# Side-chain swaps in a minibinder against a desulfoferrodoxin domain protein

The target is the desulfoferrodoxin ferrous iron-binding domain-containing protein from Clostridia.

Target sequence: MEVTNMNQYVTGAVIKRLREENEYYVQIEHDMTKQHYISFIAAVSADRIQMVKLYPQGNAEARFKMNGVEKIYLYCNWSGLFYLDVVKGIAENRLCSYCI

Starting binder: EKLSKKELSEKVQKNNKEILLLLNKLAELLFDFKKEKPVFEFKYKGLIVKNYIKGNRIDAYYYPKSDDGFSYSSKSEKGKKSYSFQ

Predicted structure:
């Protein structure tokens, strides 16, 4: 089993490669209360976005098909948008507070 | 002007503002997606975004250029007002 621990821009976030399934498995150790939770995780590739909506009182986790995925985003309803650059194998911890 | 998949990806990912806006729009649609059909399209910044929804997941594919036929317009009042974050 190949496991790449891409330390995250959000505390406790882990991305694992599930080689046989050709998937990324994302787990985030984070509050999942009604007031404070990760509301989505998204895998972004050249022409495609795979997004999973998360709900309070559930686990902050998701699986994505690996093909072409370059970045994985997550959104905390308090802290905003964060991402990890999967292709470079380098975890970039960025707080995105862009509000429209 | 025609953009390859690589050029389109580079344009979208180099513009974090554009990615954020698209991700927020997709998240809003997932919040209300039981009110919509599971497959639909919308325009975003010169792209056509075709969406496939199942459960709590959405797969969104985006294509260069303008419409080539079908454009999804929200038939619910929420669809019109859901763009207010612009």
């Amino acid at each position: 089993m190949e496991v790449t621990n891409m330390n995250q821009y959000v505390t406790g976030a882990v991305i694992k490669r599930l080689r046989e399934e050709n998937e990324y498995y994302v787990q985030i150790e984070h509050d999942m209360t009604k007031q404070h939770y990760i509301s989505f995780i998204a895998a972004v590739s050249a022409d495609r976005i795979q997004m999973v909506k998360l709900y309070p009182q559930g686990n902050a986790e998701a699986r994505f098909k690996m093909n072409g995925v370059e970045k994985i985003y997550l959104y905390c309803n308090w802290s905003g948008l964060f991402y990890l650059d999967v292709v470079k194998g380098i975890a970039e911890n960025r707080l995105c507070s862009y509000c429209i | 002007e025609k953009l390859s998949k690589k050029e389109l990806s580079e344009k979208v990912q180099k513009n974090n503002k554009e990615i954020l806006l698209l991700l927020n729009k997709l998240a809003e649609l997932l919040f209300d997606f039981k009110k919509e059909k599971p497959v639909f399209e919308f325009k975003y910044k010169g792209l056509i975004v075709k969406n496939y929804i199942k459960g709590n997941r959405i797969d969104a594919y985006y294509y260069p250029k303008s419409d080539d036929g079908f454009s999804y317009s929200s038939k619910s009042e929420k669809g019109k007002k859901s763009y207010s974050f612009q």

All structures and binding effects here are computed predictions that experiments would have to confirm.

1. What does N16I, in the binder's first helix, do to the starting design? The variant scores far above it. N16 only grazes target Y73, whereas I16 rests against target V44 and Y73, a patch that probably prefers hydrocarbon to a polar amide. The binder shifts, bringing its L20 onto target F40 and I49 while its I19 and L22 lose contacts. This variant becomes the parent, the design that subsequent swaps build on.

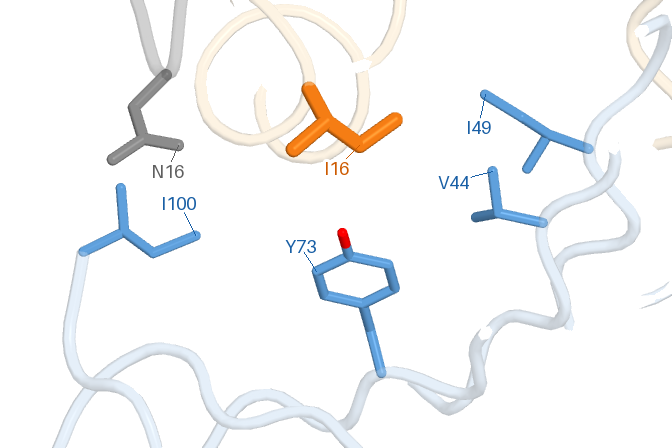
N16I, with the old side chain gray, the new one orange, and target V44, I49, Y73 and I100 blue. Here and below, any dashes link polar atoms that lie close in one sampled model; the text counts only contacts that most of the models share.

2. How does A60N, in the binder's third strand, compare with the parent? It ranks far lower. A60 makes a backbone hydrogen bond with target I49, but N60 has no lasting contact, and the binder moves. A larger, polar side chain may fit poorly where the two strands meet.

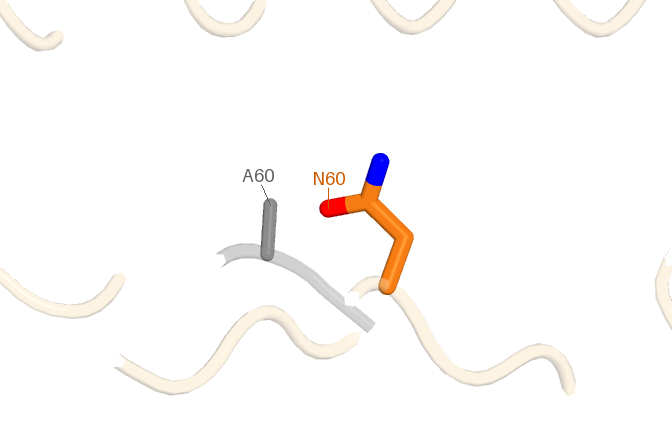
A60N, with no target residue near enough to draw.

3. What follows from I58Q on the same strand? The variant is far inferior by the score. I58 pairs its backbone with target M51, while the variant cannot be placed reliably on the target. With no contacts to compare, a need for a hydrophobic side chain here is only an inference.

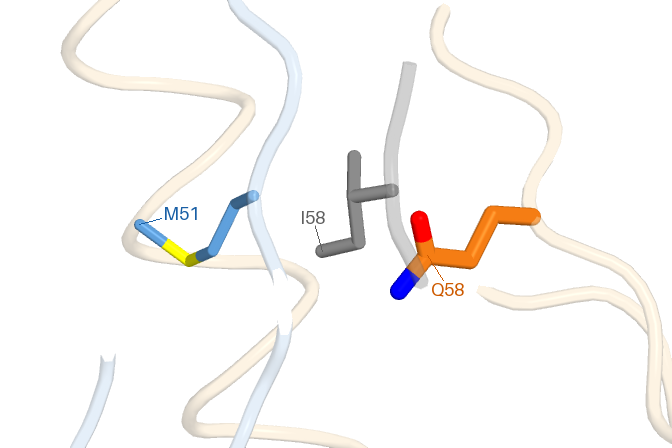
I58Q, overlaid on the parent's pose beside target M51.

4. Where does A60W rank? It ranks lower than the parent. W60 keeps the backbone bond to target I49 and adds packing against it, but binder L20 leaves target M51 and binder Y61 loses its hydrogen bond to target R48. The bulky ring seems to be accommodated at the expense of other contacts.

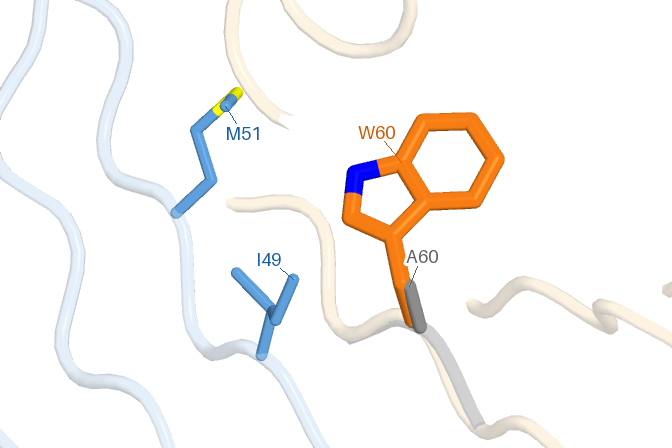
A60W beside target I49 and M51.

5. How does the helix swap L20E fare? It scores far below the parent. L20 nestles among target F40, I49, M51, Y73 and L81, of which E20 retains only L81. The binder shifts, and its I16 comes off target V44 and Y73. The likely cause is the cost of burying a charge in this hydrophobic patch.

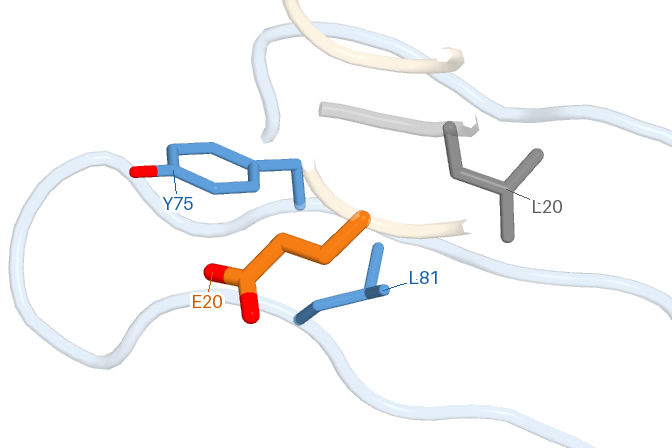
L20E with target Y75 and L81.

6. What happens with L20K/L21I? The pair is inferior to the parent by the score. K20 keeps only target L81 from the leucine's partners, I21 loses the contact L21 makes with target Y75, and the binder repositions. A charge at position 20 again looks unsuitable, although the effects of the two swaps cannot be separated.

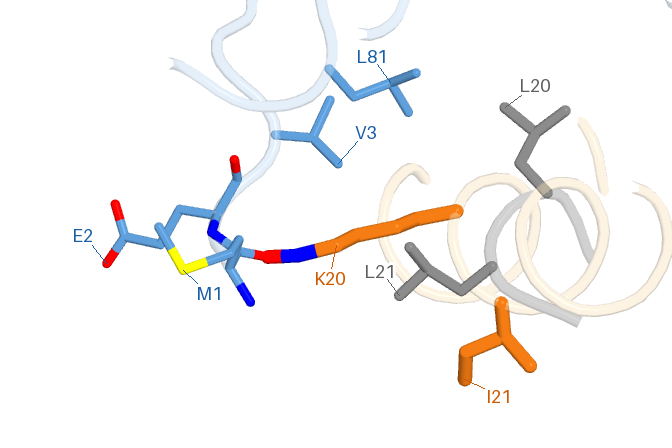
L20K/L21I with target M1, E2, V3 and L81.

7. How does the strand respond to A60E/Y62Q? The variant ranks far lower. In the parent, A60 pairs with target I49, while Y62 lies along target A46 through I49 and hydrogen-bonds to the target backbone. No dependable arrangement is predicted for the variant. Placing a charge at position 60 or removing the ring at 62 could each contribute.

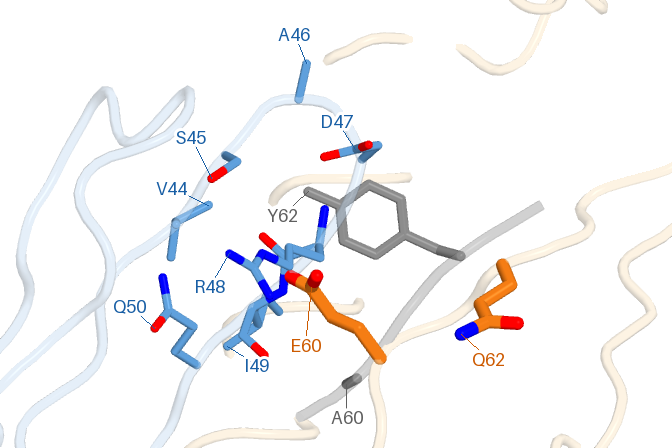
A60E/Y62Q, overlaid on the parent's pose along target V44 through Q50.

8. What is the effect of Y62L? It scores above the parent. The tyrosine's hydrogen bonds to the backbone of target S45, A46 and R48 give way to a bond between the backbones of L62 and target D47, and packing against target D47, R48 and I49 persists. Binder L8 also gains contact with target D47, and binder I58 with target M51. The smaller leucine may let the strands pair more closely. The parent is now N16I/Y62L.

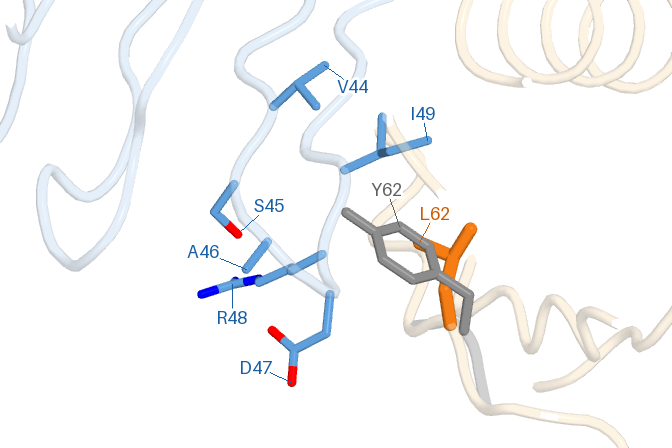
Y62L beside target V44 through I49.

9. Where does Q13Y/I16F, with two aromatic rings added to the helix, stand? It ranks lower than the parent. Y13 lacks the hydrogen bond from Q13 to target K71, and F16 keeps target V44 but loses I49 and Y73. The rings may fit this surface poorly, but neither swap can be blamed individually.

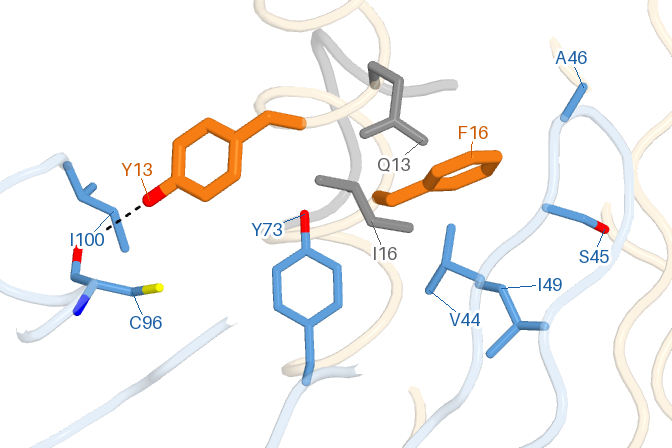
Q13Y/I16F near target V44, A46, I49 and Y73.

10. What does N24F do farther along the helix? It scores about level with the parent. N24 hydrogen-bonds to target S39 and K53 and touches F40, whereas F24 lies against all of these and target M51. The added packing may roughly repay the lost hydrogen bonds. The parent keeps N24.

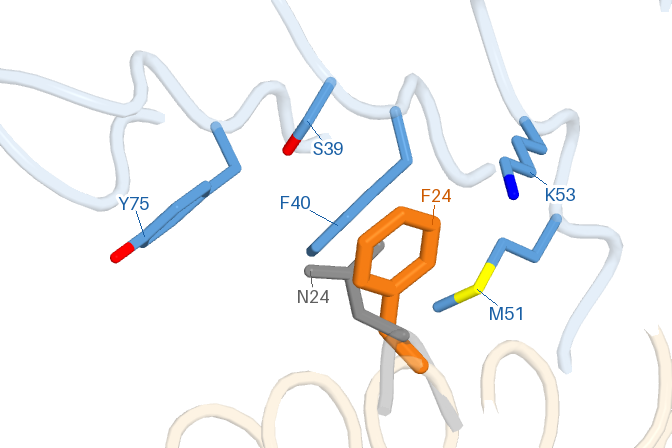
N24F among target S39, F40, M51, K53 and Y75.

11. How does the strand swap R57M compare? Its rank is essentially unchanged. R57 touches target V52 and hydrogen-bonds to the backbone of target R63, while M57 leans on target Q50 instead. The arginine's charge and hydrogen bond therefore appear dispensable, though it stays in the parent.

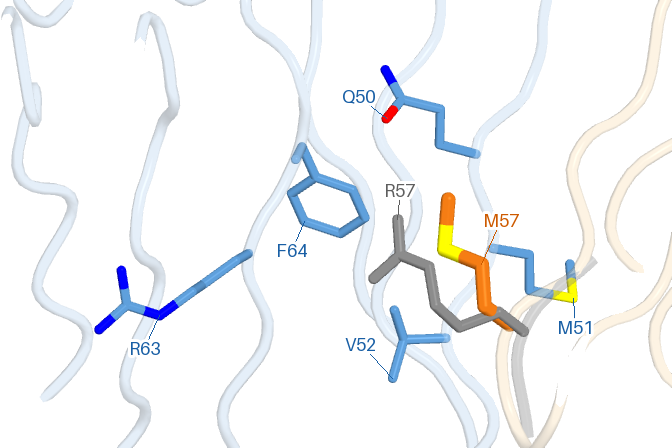
R57M near target Q50, V52 and R63.

12. What comes of I58L? The variant is comparable to the parent by the score and is not carried forward. L58 loses side-chain packing against target M51 but preserves the backbone bond to it, suggesting that strand pairing matters more here than the exact branching.

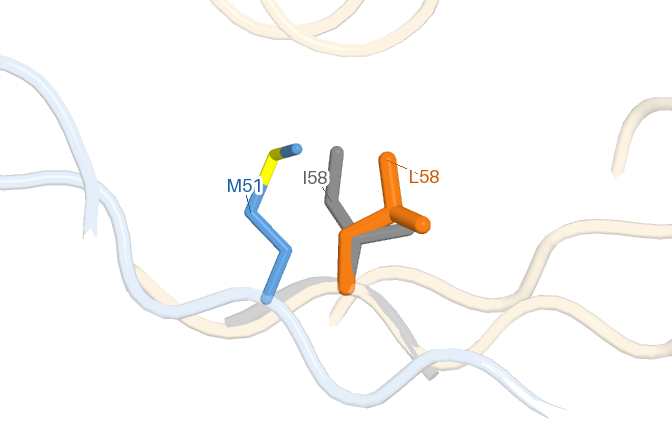
I58L beside target M51.

13. And how does I58V fare? It too ranks alongside the parent, which stays as it is. The shorter valine gives up packing against target M51 and keeps the backbone bond, while binder A60 settles against target I49. A smaller hydrophobic residue seems sufficient.

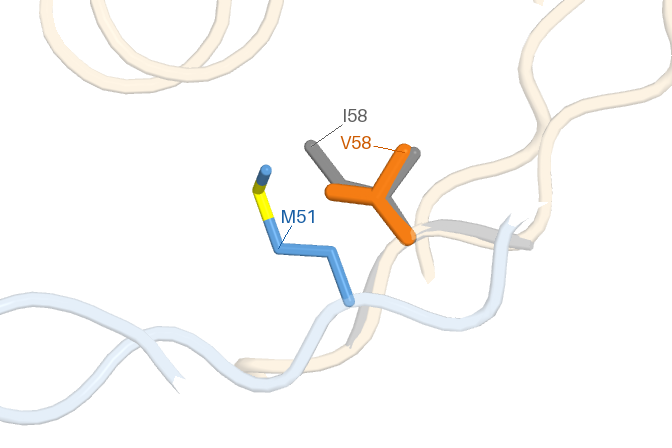
I58V beside target M51.

14. What does K5G do near the start of the helix? The score hardly moves. K5 touches target A46, while G5 makes no persistent contact, and the hydrogen bond from binder Q13 to target K71 also disappears. These contacts probably add little to predicted binding. The parent retains K5.

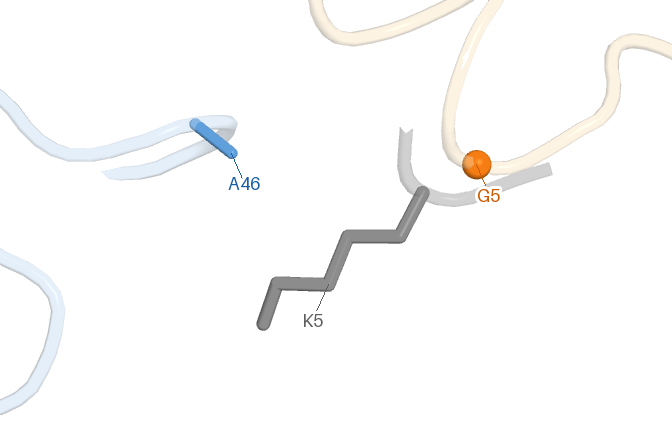
K5G near target A46.

15. Where does I58Y rank? It roughly ties with the parent and is not adopted. Y58 keeps both the backbone bond and the packing with target M51, and also reaches target K53. Since isoleucine, leucine, valine and tyrosine all serve and glutamine does not, hydrophobic character appears to matter more than size.

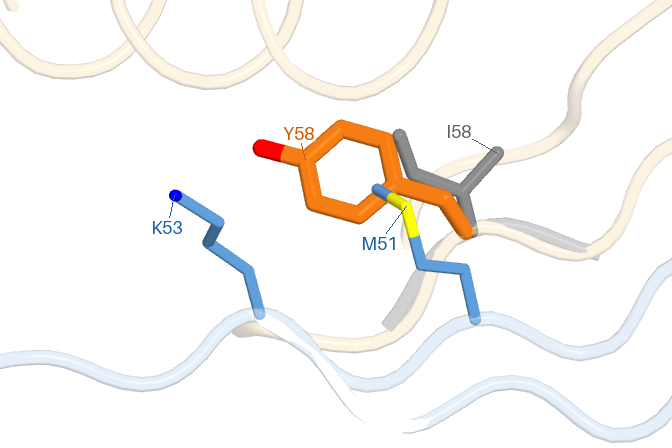
I58Y with target M51 and K53.

16. What is the result of the helix swap L8Y? It scores below the parent. Y8 touches target D47 just as L8 does, but binder S9 loses target A46 and binder I16 loses target Y73. The larger ring may nudge the helix out of its seat.

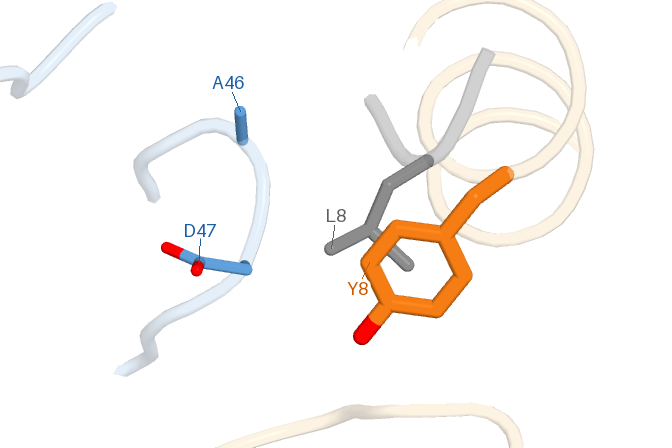
L8Y near target A46 and D47.

17. How does K80H, in a binder loop, compare? It is about equal by the score, and the parent is unchanged. Neither lysine nor histidine has a stable contact with the target, as expected for a position outside the interface.

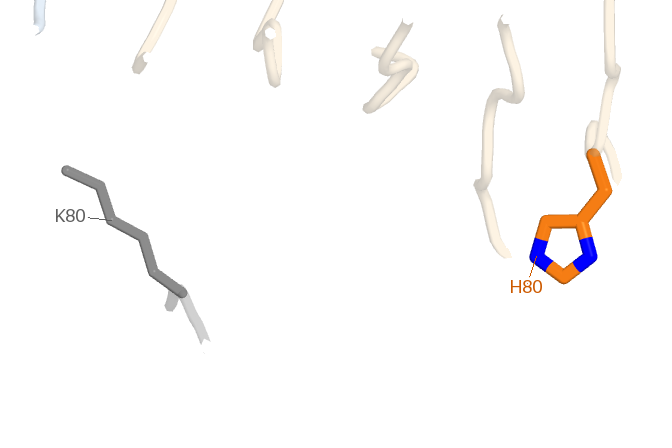
K80H, with no target residue near enough to draw.

18. What happens when the helix carries L23M/N24F? The variant ranks higher than the parent, and both swaps are kept. M23 touches target I49 and M51 as L23 does, while F24 again trades hydrogen bonds for packing against target S39, F40, M51 and K53. Because N24F alone is neutral, the gain appears to need L23M, either by itself or together with the ring. The contacts do not show why.

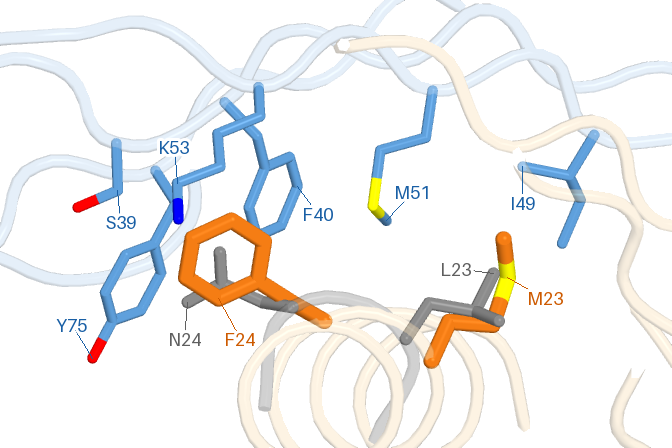
L23M/N24F among target S39, F40, I49, M51 and K53.

The best design overall carries N16I/L23M/N24F/Y62L. It scores far above the start, and its interface is predicted with confidence.

Final binder: EKLSKKELSEKVQKNIKEILLLMFKLAELLFDFKKEKPVFEFKYKGLIVKNYIKGNRIDAYLYPKSDDGFSYSSKSEKGKKSYSFQ

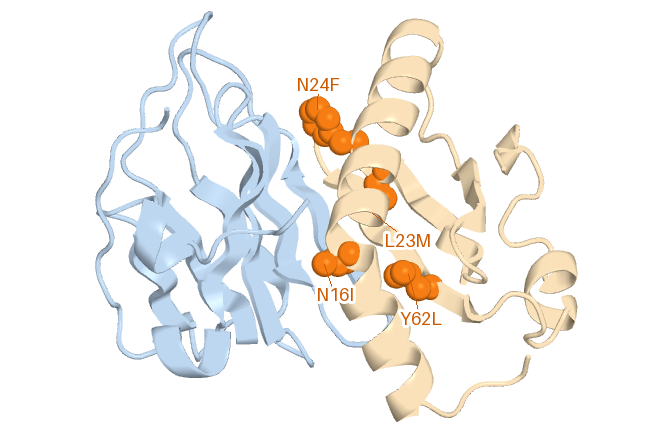
The final complex, with the target pale blue, the binder pale orange and the side chains of N16I/L23M/N24F/Y62L as orange spheres.

The predictions favor a binder whose helix covers the target's hydrophobic sheet face, formed by F40, V44, I49, M51, Y73 and L81. Aliphatic side chains at binder positions 16 and 20 appear central, with isoleucine and leucine the best of those tried. Beside them, flexible M23 with aromatic F24 is favored as a pair.

They also favor a binder strand that pairs with the target's edge, with backbone bonds from binder N56, I58, A60 and L62 to target K53, M51, I49 and D47, respectively. Position 58 accepts a range of largely hydrophobic side chains, 60 does best as a small alanine, and 62 prefers leucine to tyrosine. Binder positions 5, 57 and 80 tolerate the swaps tried. The predictions argue against a charge at 20, a polar amide at 16, 58 or 60, and large rings at 8, at 60, or at 13 and 16 together.